Client: The target is the ribonuclease P protein component from Peptococcaceae.

Target sequence: MIKKIYRLKSPKDFRKAYQKGKSLVNPYLVLYCRKNQKDQYRIGFSISKKVGKAVIRNRVKRRLREICRLHERIFPKGWDLIFVARVRIKDASYRVMEKSVFDLVKRMGDQSWFNY

Starting nanobody, numbered sequentially along the chain: QVQLQESGGGLVQAGGSLRLSCAVSGSGIQVNVTDWYRQAPGKQRELVASLTRGGGTWYADSVKGRFTITRDNAKNTVYLQMNSLKPEDTAVYYCHALILFLGGGPDPHDYWGQGTQVTVSS

In silico complex, binder last:
């Protein structure tokens, strides 16, 4: 059985996360987190236009989605998460992208505002 | 129109301090991430510090413990306090803003300031 991640897709949900969510940052990604009222996580992706043209941005998005699928267990239920790819990610290897995702999710778990 | 204006650069002796300012203009603009980058002659531009709207920070290892990024919401201004300056900190410093929701769409928008020169003499 192929496991799929739960996606955040609606512009309204992105807006809520950006306006009311908590955030963390590293050189490659910004993570926005907002508690939802569901029993599941939802993950959204947004790619800075400065990362490159559409082909490059789509490649980055696909890699981030793959990282999230392979490591679904790290994402807390009850949270909407948005990964915003920053310009520097165009020069990042898959492993650097993966470490960048893990860095933010781990630091999220260490925050005083975080709960399961 | 979003505009970023840096100030506070200049010449300082090693061991000294400077505070850079980045003022953001634009009605109704919510900046989600403010960054300071720097570029020394002959080198690539590098990220120095980041501040999210909610107070999250990140610092490059070369400046940790010496530089502090802060925000004054009343003045819509982000600061970079640079202490214990070294000649290696000599560079043009650029303010960068990331706006994640502008004009009704969720596409990120990036804005750059013009830069301010910091020169640290020995």
């Amino acid at each position: 059985m192929i496991k799929k991640i739960y996606r955040l897709k609606s512009p309204k949900d992105f807006r809520k996360a950006y306006q009311k969510g908590k955030s963390l940052v590293n050189p490659y990604l910004v993570l926005y987190c907002r508690k939802n009222q569901k029993d599941q996580y939802r993950i959204g992706f947004s790619i800075s236009k400065k990362v490159g043209k559409a082909v490059i941005r789509n490649r980055v998005k696909r890699r981030l989605r793959e990282i999230c699928r392979l490591h679904e267990r790290i994402f807390p239920k009850g949270w909407d998460l948005i990964f915003v790819a920053r310009v520097r990610i165009k020069d990042a290897s898959y492993r650097v992208m993966e470490k960048s995702v893990f860095d933010l999710v781990k630091r999220m778990g260490d925050q005083s505002w975080f709960n399961y | 129109q979003v505009q970023l204006q840096e100030s506070g650069g200049g010449l300082v002796q090693a061991g000294g301090s400077l505070r850079l300012s980045c003022a953001v203009s634009g009605s109704g603009i919510q900046v989600n991430v403010t960054d300071w980058y720097r570029q020394a002659p002959g080198k690539q531009r590098e990220l120095v510090a980041s501040l999210t709207r909610g107070g999250g920070t990140w610092y490059a290892d070369s400046v940790k413990g010496r530089f502090t990024i802060t925000r004054d919401n009343a003045k819509n201004t982000v600061y970079l306090q640079m202490n214990s300056l070294k000649p290696e900190d000599t560079a043009v410093y650029y303010c960068h803003a990331l706006i994640l929701f502008l004009g009704g769409g969720p596409d990120p928008h990036d804005y750059w300031g013009q830069g301010t020169q910091v020169t640290v003499s020995s």

Consultant: The structures and binding outcomes here are all predictions, with no measured affinities behind them.

Client: The first trial is G54N, in the binder's CDR2. The glycine only grazes target S23. What happens?

Consultant: Predicted affinity increases. The asparagine lies against target K22 and S23 and hydrogen-bonds to S23, probably because its amide reaches a polar partner that glycine cannot. This design becomes the reference, the running best on which the next substitution is made.

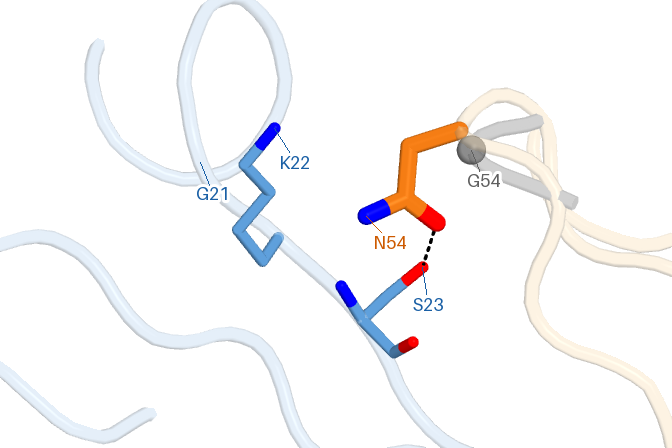
G54N beside target G21, K22 and S23, with the old side chain gray, the new one orange and target residues blue. In every panel, a dashed line is a polar contact in that particular model; the text counts only contacts that most of the models share.

Client: What about P108T in CDR3, where the proline rests on target I47 and S48?

Consultant: The modelled interaction gets weaker, so the proline stays. Threonine only brushes target S46, S48 and V84. Binder G104 gains a backbone hydrogen bond to target R15, but binder F101 leaves target Y18, and binder D107 loses a salt bridge to target K49. Proline's rigid ring may help hold the loop in shape.

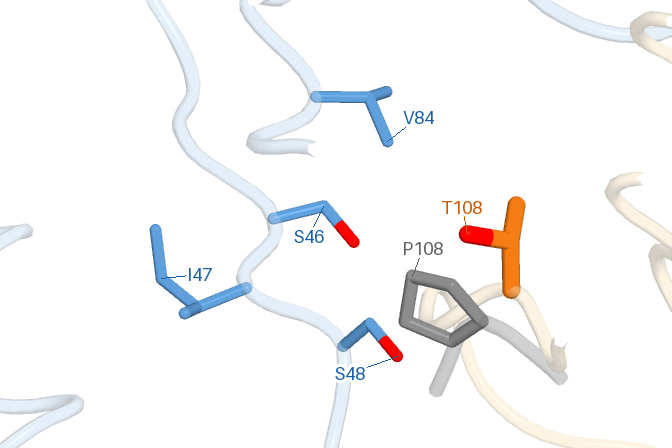
P108T with target S46, I47, S48 and V84.

Client: L100 in CDR3 sits against target Y18, Y32 and V84. How does L100I fare?

Consultant: It is a better predicted binder and becomes the reference, keeping N54. Isoleucine retains the two tyrosines but gives up V84, while binder L102 meets target Q19 and binder F101 comes off Y18. These contacts do not clearly explain the gain, though branching nearer the backbone might steady the loop.

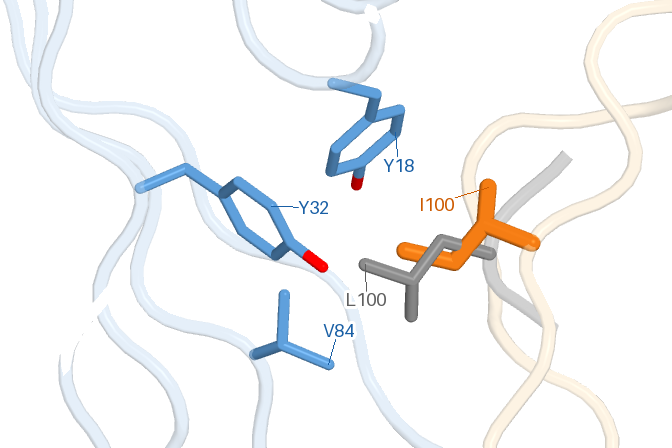
L100I with target Y18, Y32 and V84.

Client: In CDR2, W58 covers target V25, N26 and P27. What does W58Y do?

Consultant: It is predicted to be tolerated, with no clear gain, so the reference keeps tryptophan. Tyrosine covers the same residues, although binder T52 loses touch with target L24. Either aromatic ring seems to supply the flat face that suits this patch.

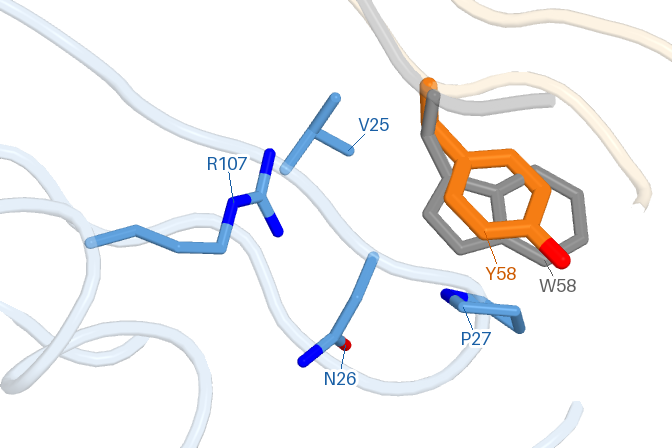
W58Y with target V25, N26, P27 and R107.

Client: T52 in CDR2 hydrogen-bonds to target S23 and nestles against S23, L24 and V25. And T52H?

Consultant: That makes a poorer predicted binder, and threonine stays. Histidine bonds to target S23 and Y32 but leaves L24 and V25. Binder N54 loses target K22 and a bond to the S23 backbone, and binder V33 loses target V30. The ring is probably too bulky to sit close along this strand.

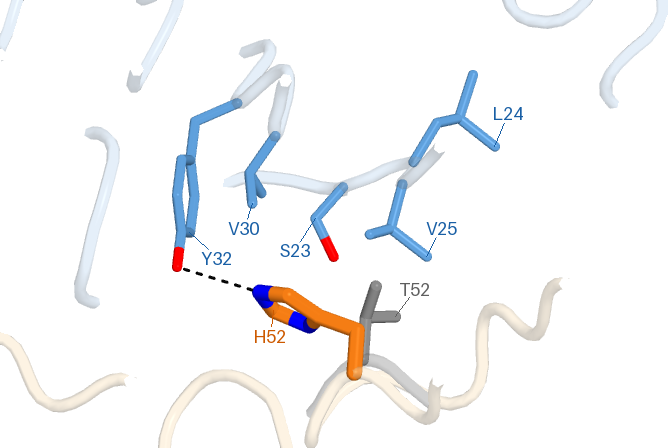
T52H with target S23, L24, V25, V30 and Y32.

Client: G56, also in CDR2, has only slight contact with target S23. What comes of G56R?

Consultant: Predicted affinity decreases sharply, and the substitution is dropped. Arginine reaches target L24 and hydrogen-bonds to Q111, so the new contacts do not account for the loss. The loop may need glycine's backbone freedom, or added positive charge may suit this lysine- and arginine-rich target badly.

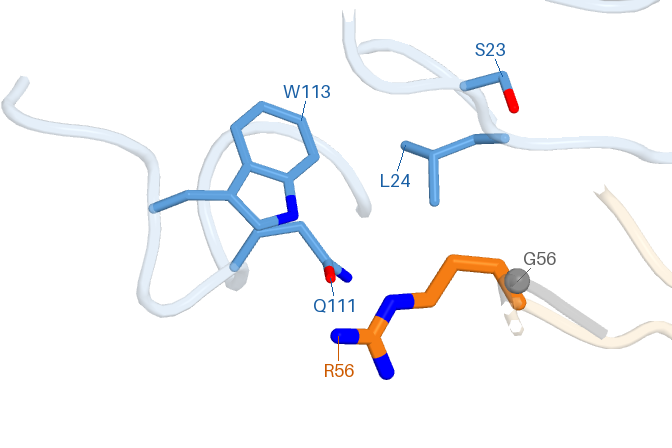
G56R with target S23, L24, Q111 and W113.

Client: D35 in CDR1 forms a salt bridge with target R86. What is the result of D35N?

Consultant: It is predicted to be severely damaging, so D35 stays. The binder has no reliable modelled placement, leaving no new contacts to interpret. Asparagine is nearly the size of aspartate but neutral, which suggests that the negative charge facing R86 is what matters.

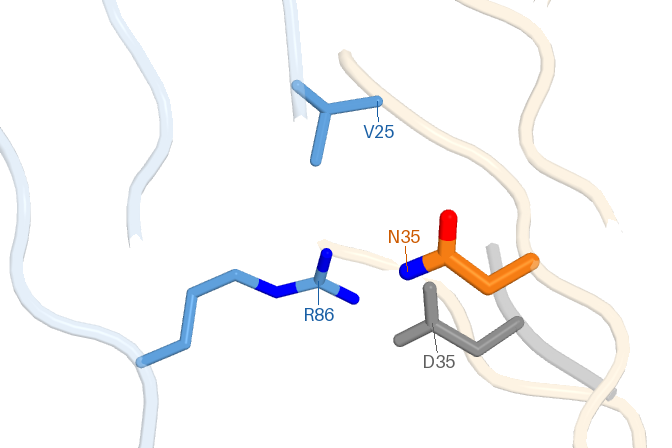
D35N with target V25 and R86.

Client: Binder N32, in CDR1, touches target Y32 and hydrogen-bonds to it. How about N32Q?

Consultant: The modelled interaction gets stronger, and Q32 joins N54 and I100 in the reference. Glutamine still leans on target Y32, without the hydrogen bond. In CDR3, P108 gains a backbone-to-backbone bond with target K49 and H109 settles against that lysine, while L102 leaves target Q19 and P108 leaves target I47. The benefit may be indirect, coming from how CDR3 sits.

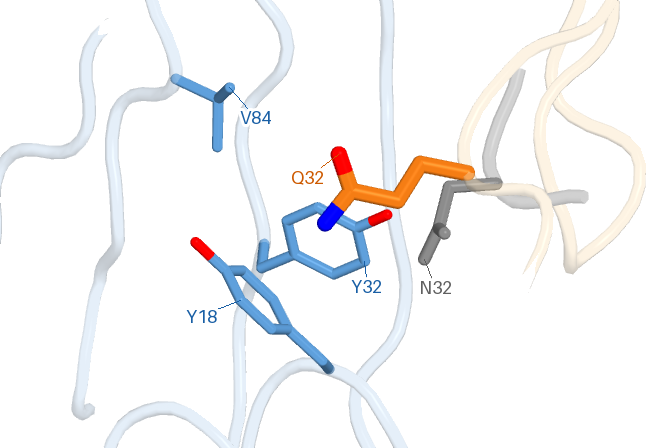
N32Q with target Y18, Y32 and V84.

Client: D110 in CDR3 hydrogen-bonds to target S48 and lies against target K50. What follows from D110Q?

Consultant: This is a much poorer predicted binder, and it is set aside. Glutamine stays against K50, with a backbone hydrogen bond to it, but loses the S48 bond. Other contacts rearrange, and the backbone bonds from binder T57 to target R107 and binder P106 to target Y18 disappear. A short acidic side chain probably suits a site between a serine and lysines better.

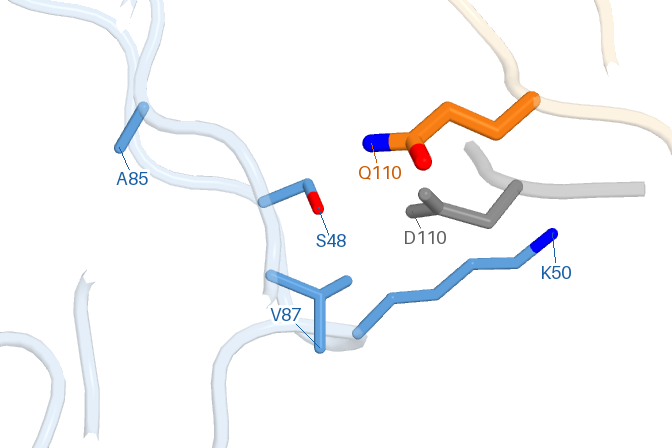
D110Q with target S48, K50, A85 and V87.

Client: L98 in CDR3 lightly touches target V30, S48, V84 and R86. How does L98F turn out?

Consultant: Predicted affinity decreases steeply, so leucine is kept. Phenylalanine presses on V30 and R86, and binder Q32 gains a bond to the target Y18 backbone. However, binder V33, N54 and T57 lose contacts with target V25, S23 and R107, respectively. The larger ring may wedge the surfaces apart.

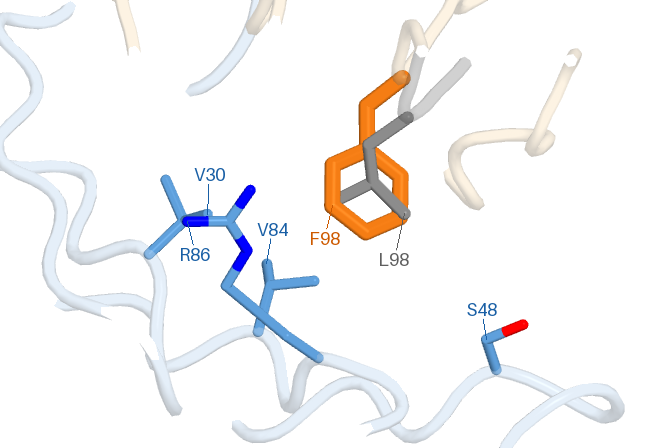
L98F with target V30, S48, V84 and R86.

Client: D107 in CDR3 hydrogen-bonds to target S46 and the backbone of target I47, and rests against I47 and K49. What about D107Y?

Consultant: The modelled interaction gets far weaker, and the reference stands. Tyrosine merely skims S46, and binder P108 and H109 lose their hold on target K49. A new bond from binder R53 to the target Q19 backbone does not compensate. The compact carboxylate likely pins this stretch of loop in a way the ring cannot.

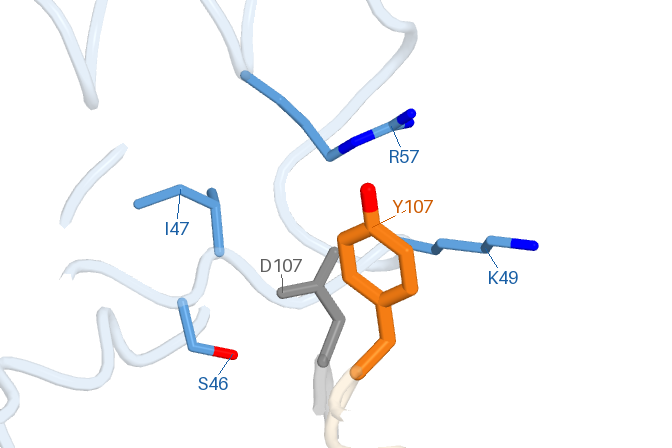
D107Y with target S46, I47, K49 and R57.

Client: Back at binder D35, the salt-bridge partner of target R86, what does D35K do?

Consultant: Predicted affinity decreases greatly, and aspartate remains. Lysine finds no lasting partner, and the binder shifts on the target. Binder Q30 replaces Q32 against target Y32, while binder V33 and L47 come off target V30 and P27. Repulsion from R86 is plausible, but the neutral asparagine also fares badly, so losing the salt bridge may be enough.

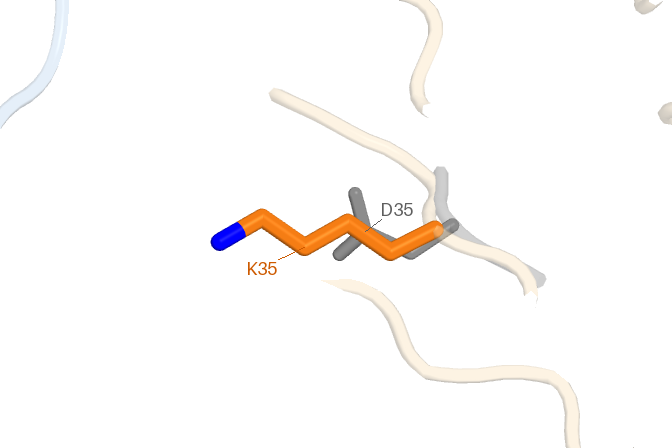
D35K, with the old binder laid onto the new pose and no target residue close enough to draw.

Client: Binder T52 lies along target S23, L24 and V25, bonding to the serine. How does T52Q do?

Consultant: The result is a far poorer predicted binder, which is not kept. No dependable binding position emerges, so its contacts are unknown. As with histidine, being able to hydrogen-bond seems insufficient when the side chain is larger than threonine.

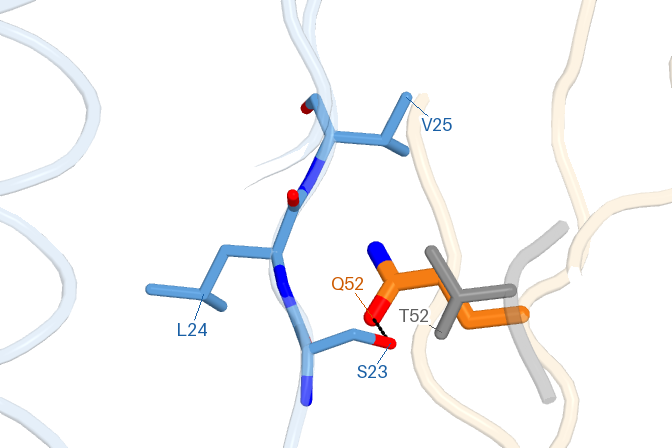
T52Q with target S23, L24 and V25.

Client: And D107N, at the binder aspartate that contacts target S46, I47 and K49?

Consultant: It is predicted to be damaging, though less so than tyrosine, and D107 stays. Asparagine makes no persistent target contact. Binder R53 gains bonds to the backbone of target Q19 and G21, but binder P106 loses its bond to target Y18, and binder V33 and T57 also lose contacts. Matching aspartate's size is apparently not enough, which points to its charge.

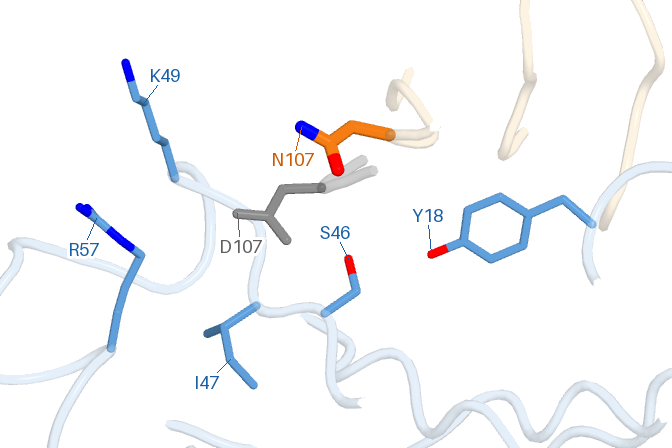
D107N with target Y18, S46, I47, K49 and R57.

Client: G104 in CDR3 has no regular contact with the target. What happens with G104N?

Consultant: Predicted affinity is essentially unchanged, and the reference keeps glycine. Asparagine does not engage the target either, so this position probably faces solvent.

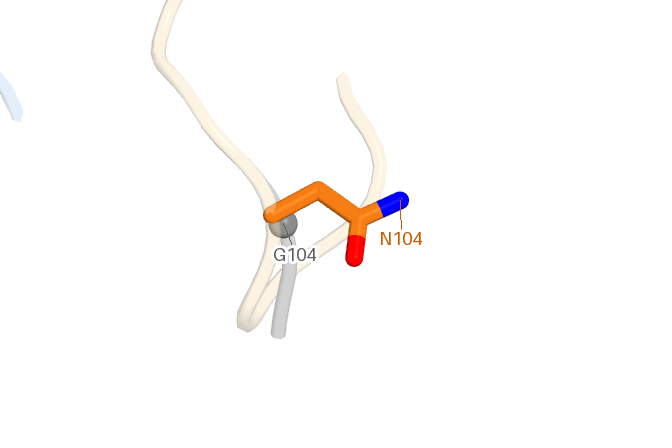
G104N, with no target residue close enough to draw.

Client: What about D110L, replacing the binder aspartate that bonds to target S48 beside K50?

Consultant: The modelled interaction gets much weaker, so the reference is unchanged. Leucine touches both residues and makes a backbone bond to K50, but the S48 hydrogen bond is gone, and binder D107 lets go of target I47. Both glutamine and leucine lose that bond and the charge, so either loss could be responsible.

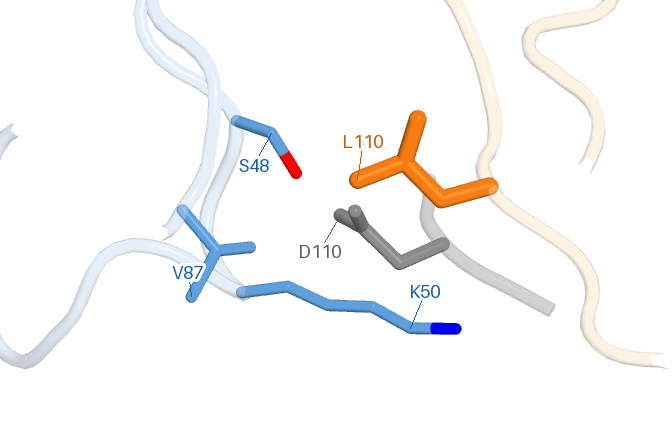
D110L with target S48, K50 and V87.

Client: What does T52F do at the binder threonine that sits against target S23, L24 and V25?

Consultant: It is predicted to be highly damaging, and threonine is retained. The binder's placement is too uncertain to read contacts from. Histidine, glutamine and phenylalanine differ in chemistry but are all larger than threonine, so limited room is the simplest explanation.

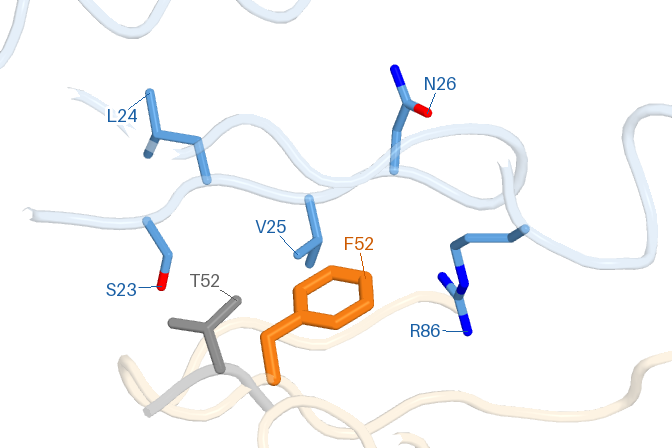
T52F with target S23, L24, V25, N26 and R86.

Client: Which design is best overall?

Consultant: The one carrying N32Q, G54N and L100I. It is a far better predicted binder than the starting nanobody, and its interface is modelled with confidence.

Final sequence: QVQLQESGGGLVQAGGSLRLSCAVSGSGIQVQVTDWYRQAPGKQRELVASLTRNGGTWYADSVKGRFTITRDNAKNTVYLQMNSLKPEDTAVYYCHALIIFLGGGPDPHDYWGQGTQVTVSS

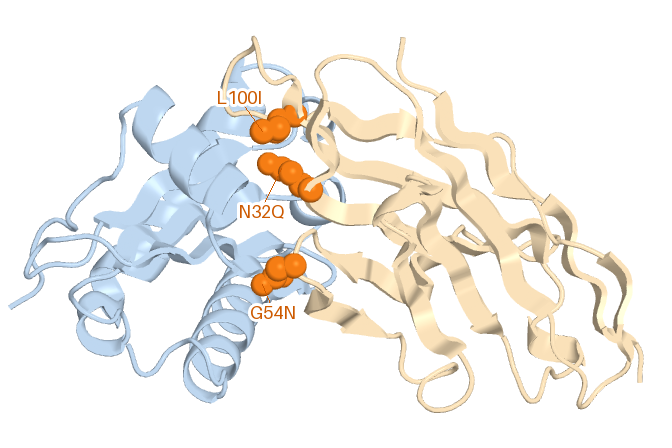
The whole final complex, with the target pale blue, the binder pale orange and side chains that differ from the start as orange spheres.

Client: What does this target want from a binder?

Consultant: The predictions favor aspartates facing its basic and polar sites: binder D35 against target R86, D107 at target S46, I47 and K49, and D110 at target S48 and K50. Between those last two aspartates, they favor proline over threonine at binder position 108.

Along target K22 to P27, they favor a small threonine at binder position 52, a hydrogen-bonding asparagine at 54 and an aromatic ring at 58, either tryptophan or tyrosine. Against the target's tyrosines, they prefer glutamine at binder position 32, on Y32, and isoleucine at 100, on Y18.

The changes they disfavor are removing any of those aspartates, even for a similar amide, adding bulk at binder positions 52 or 98, and replacing binder G56 with arginine.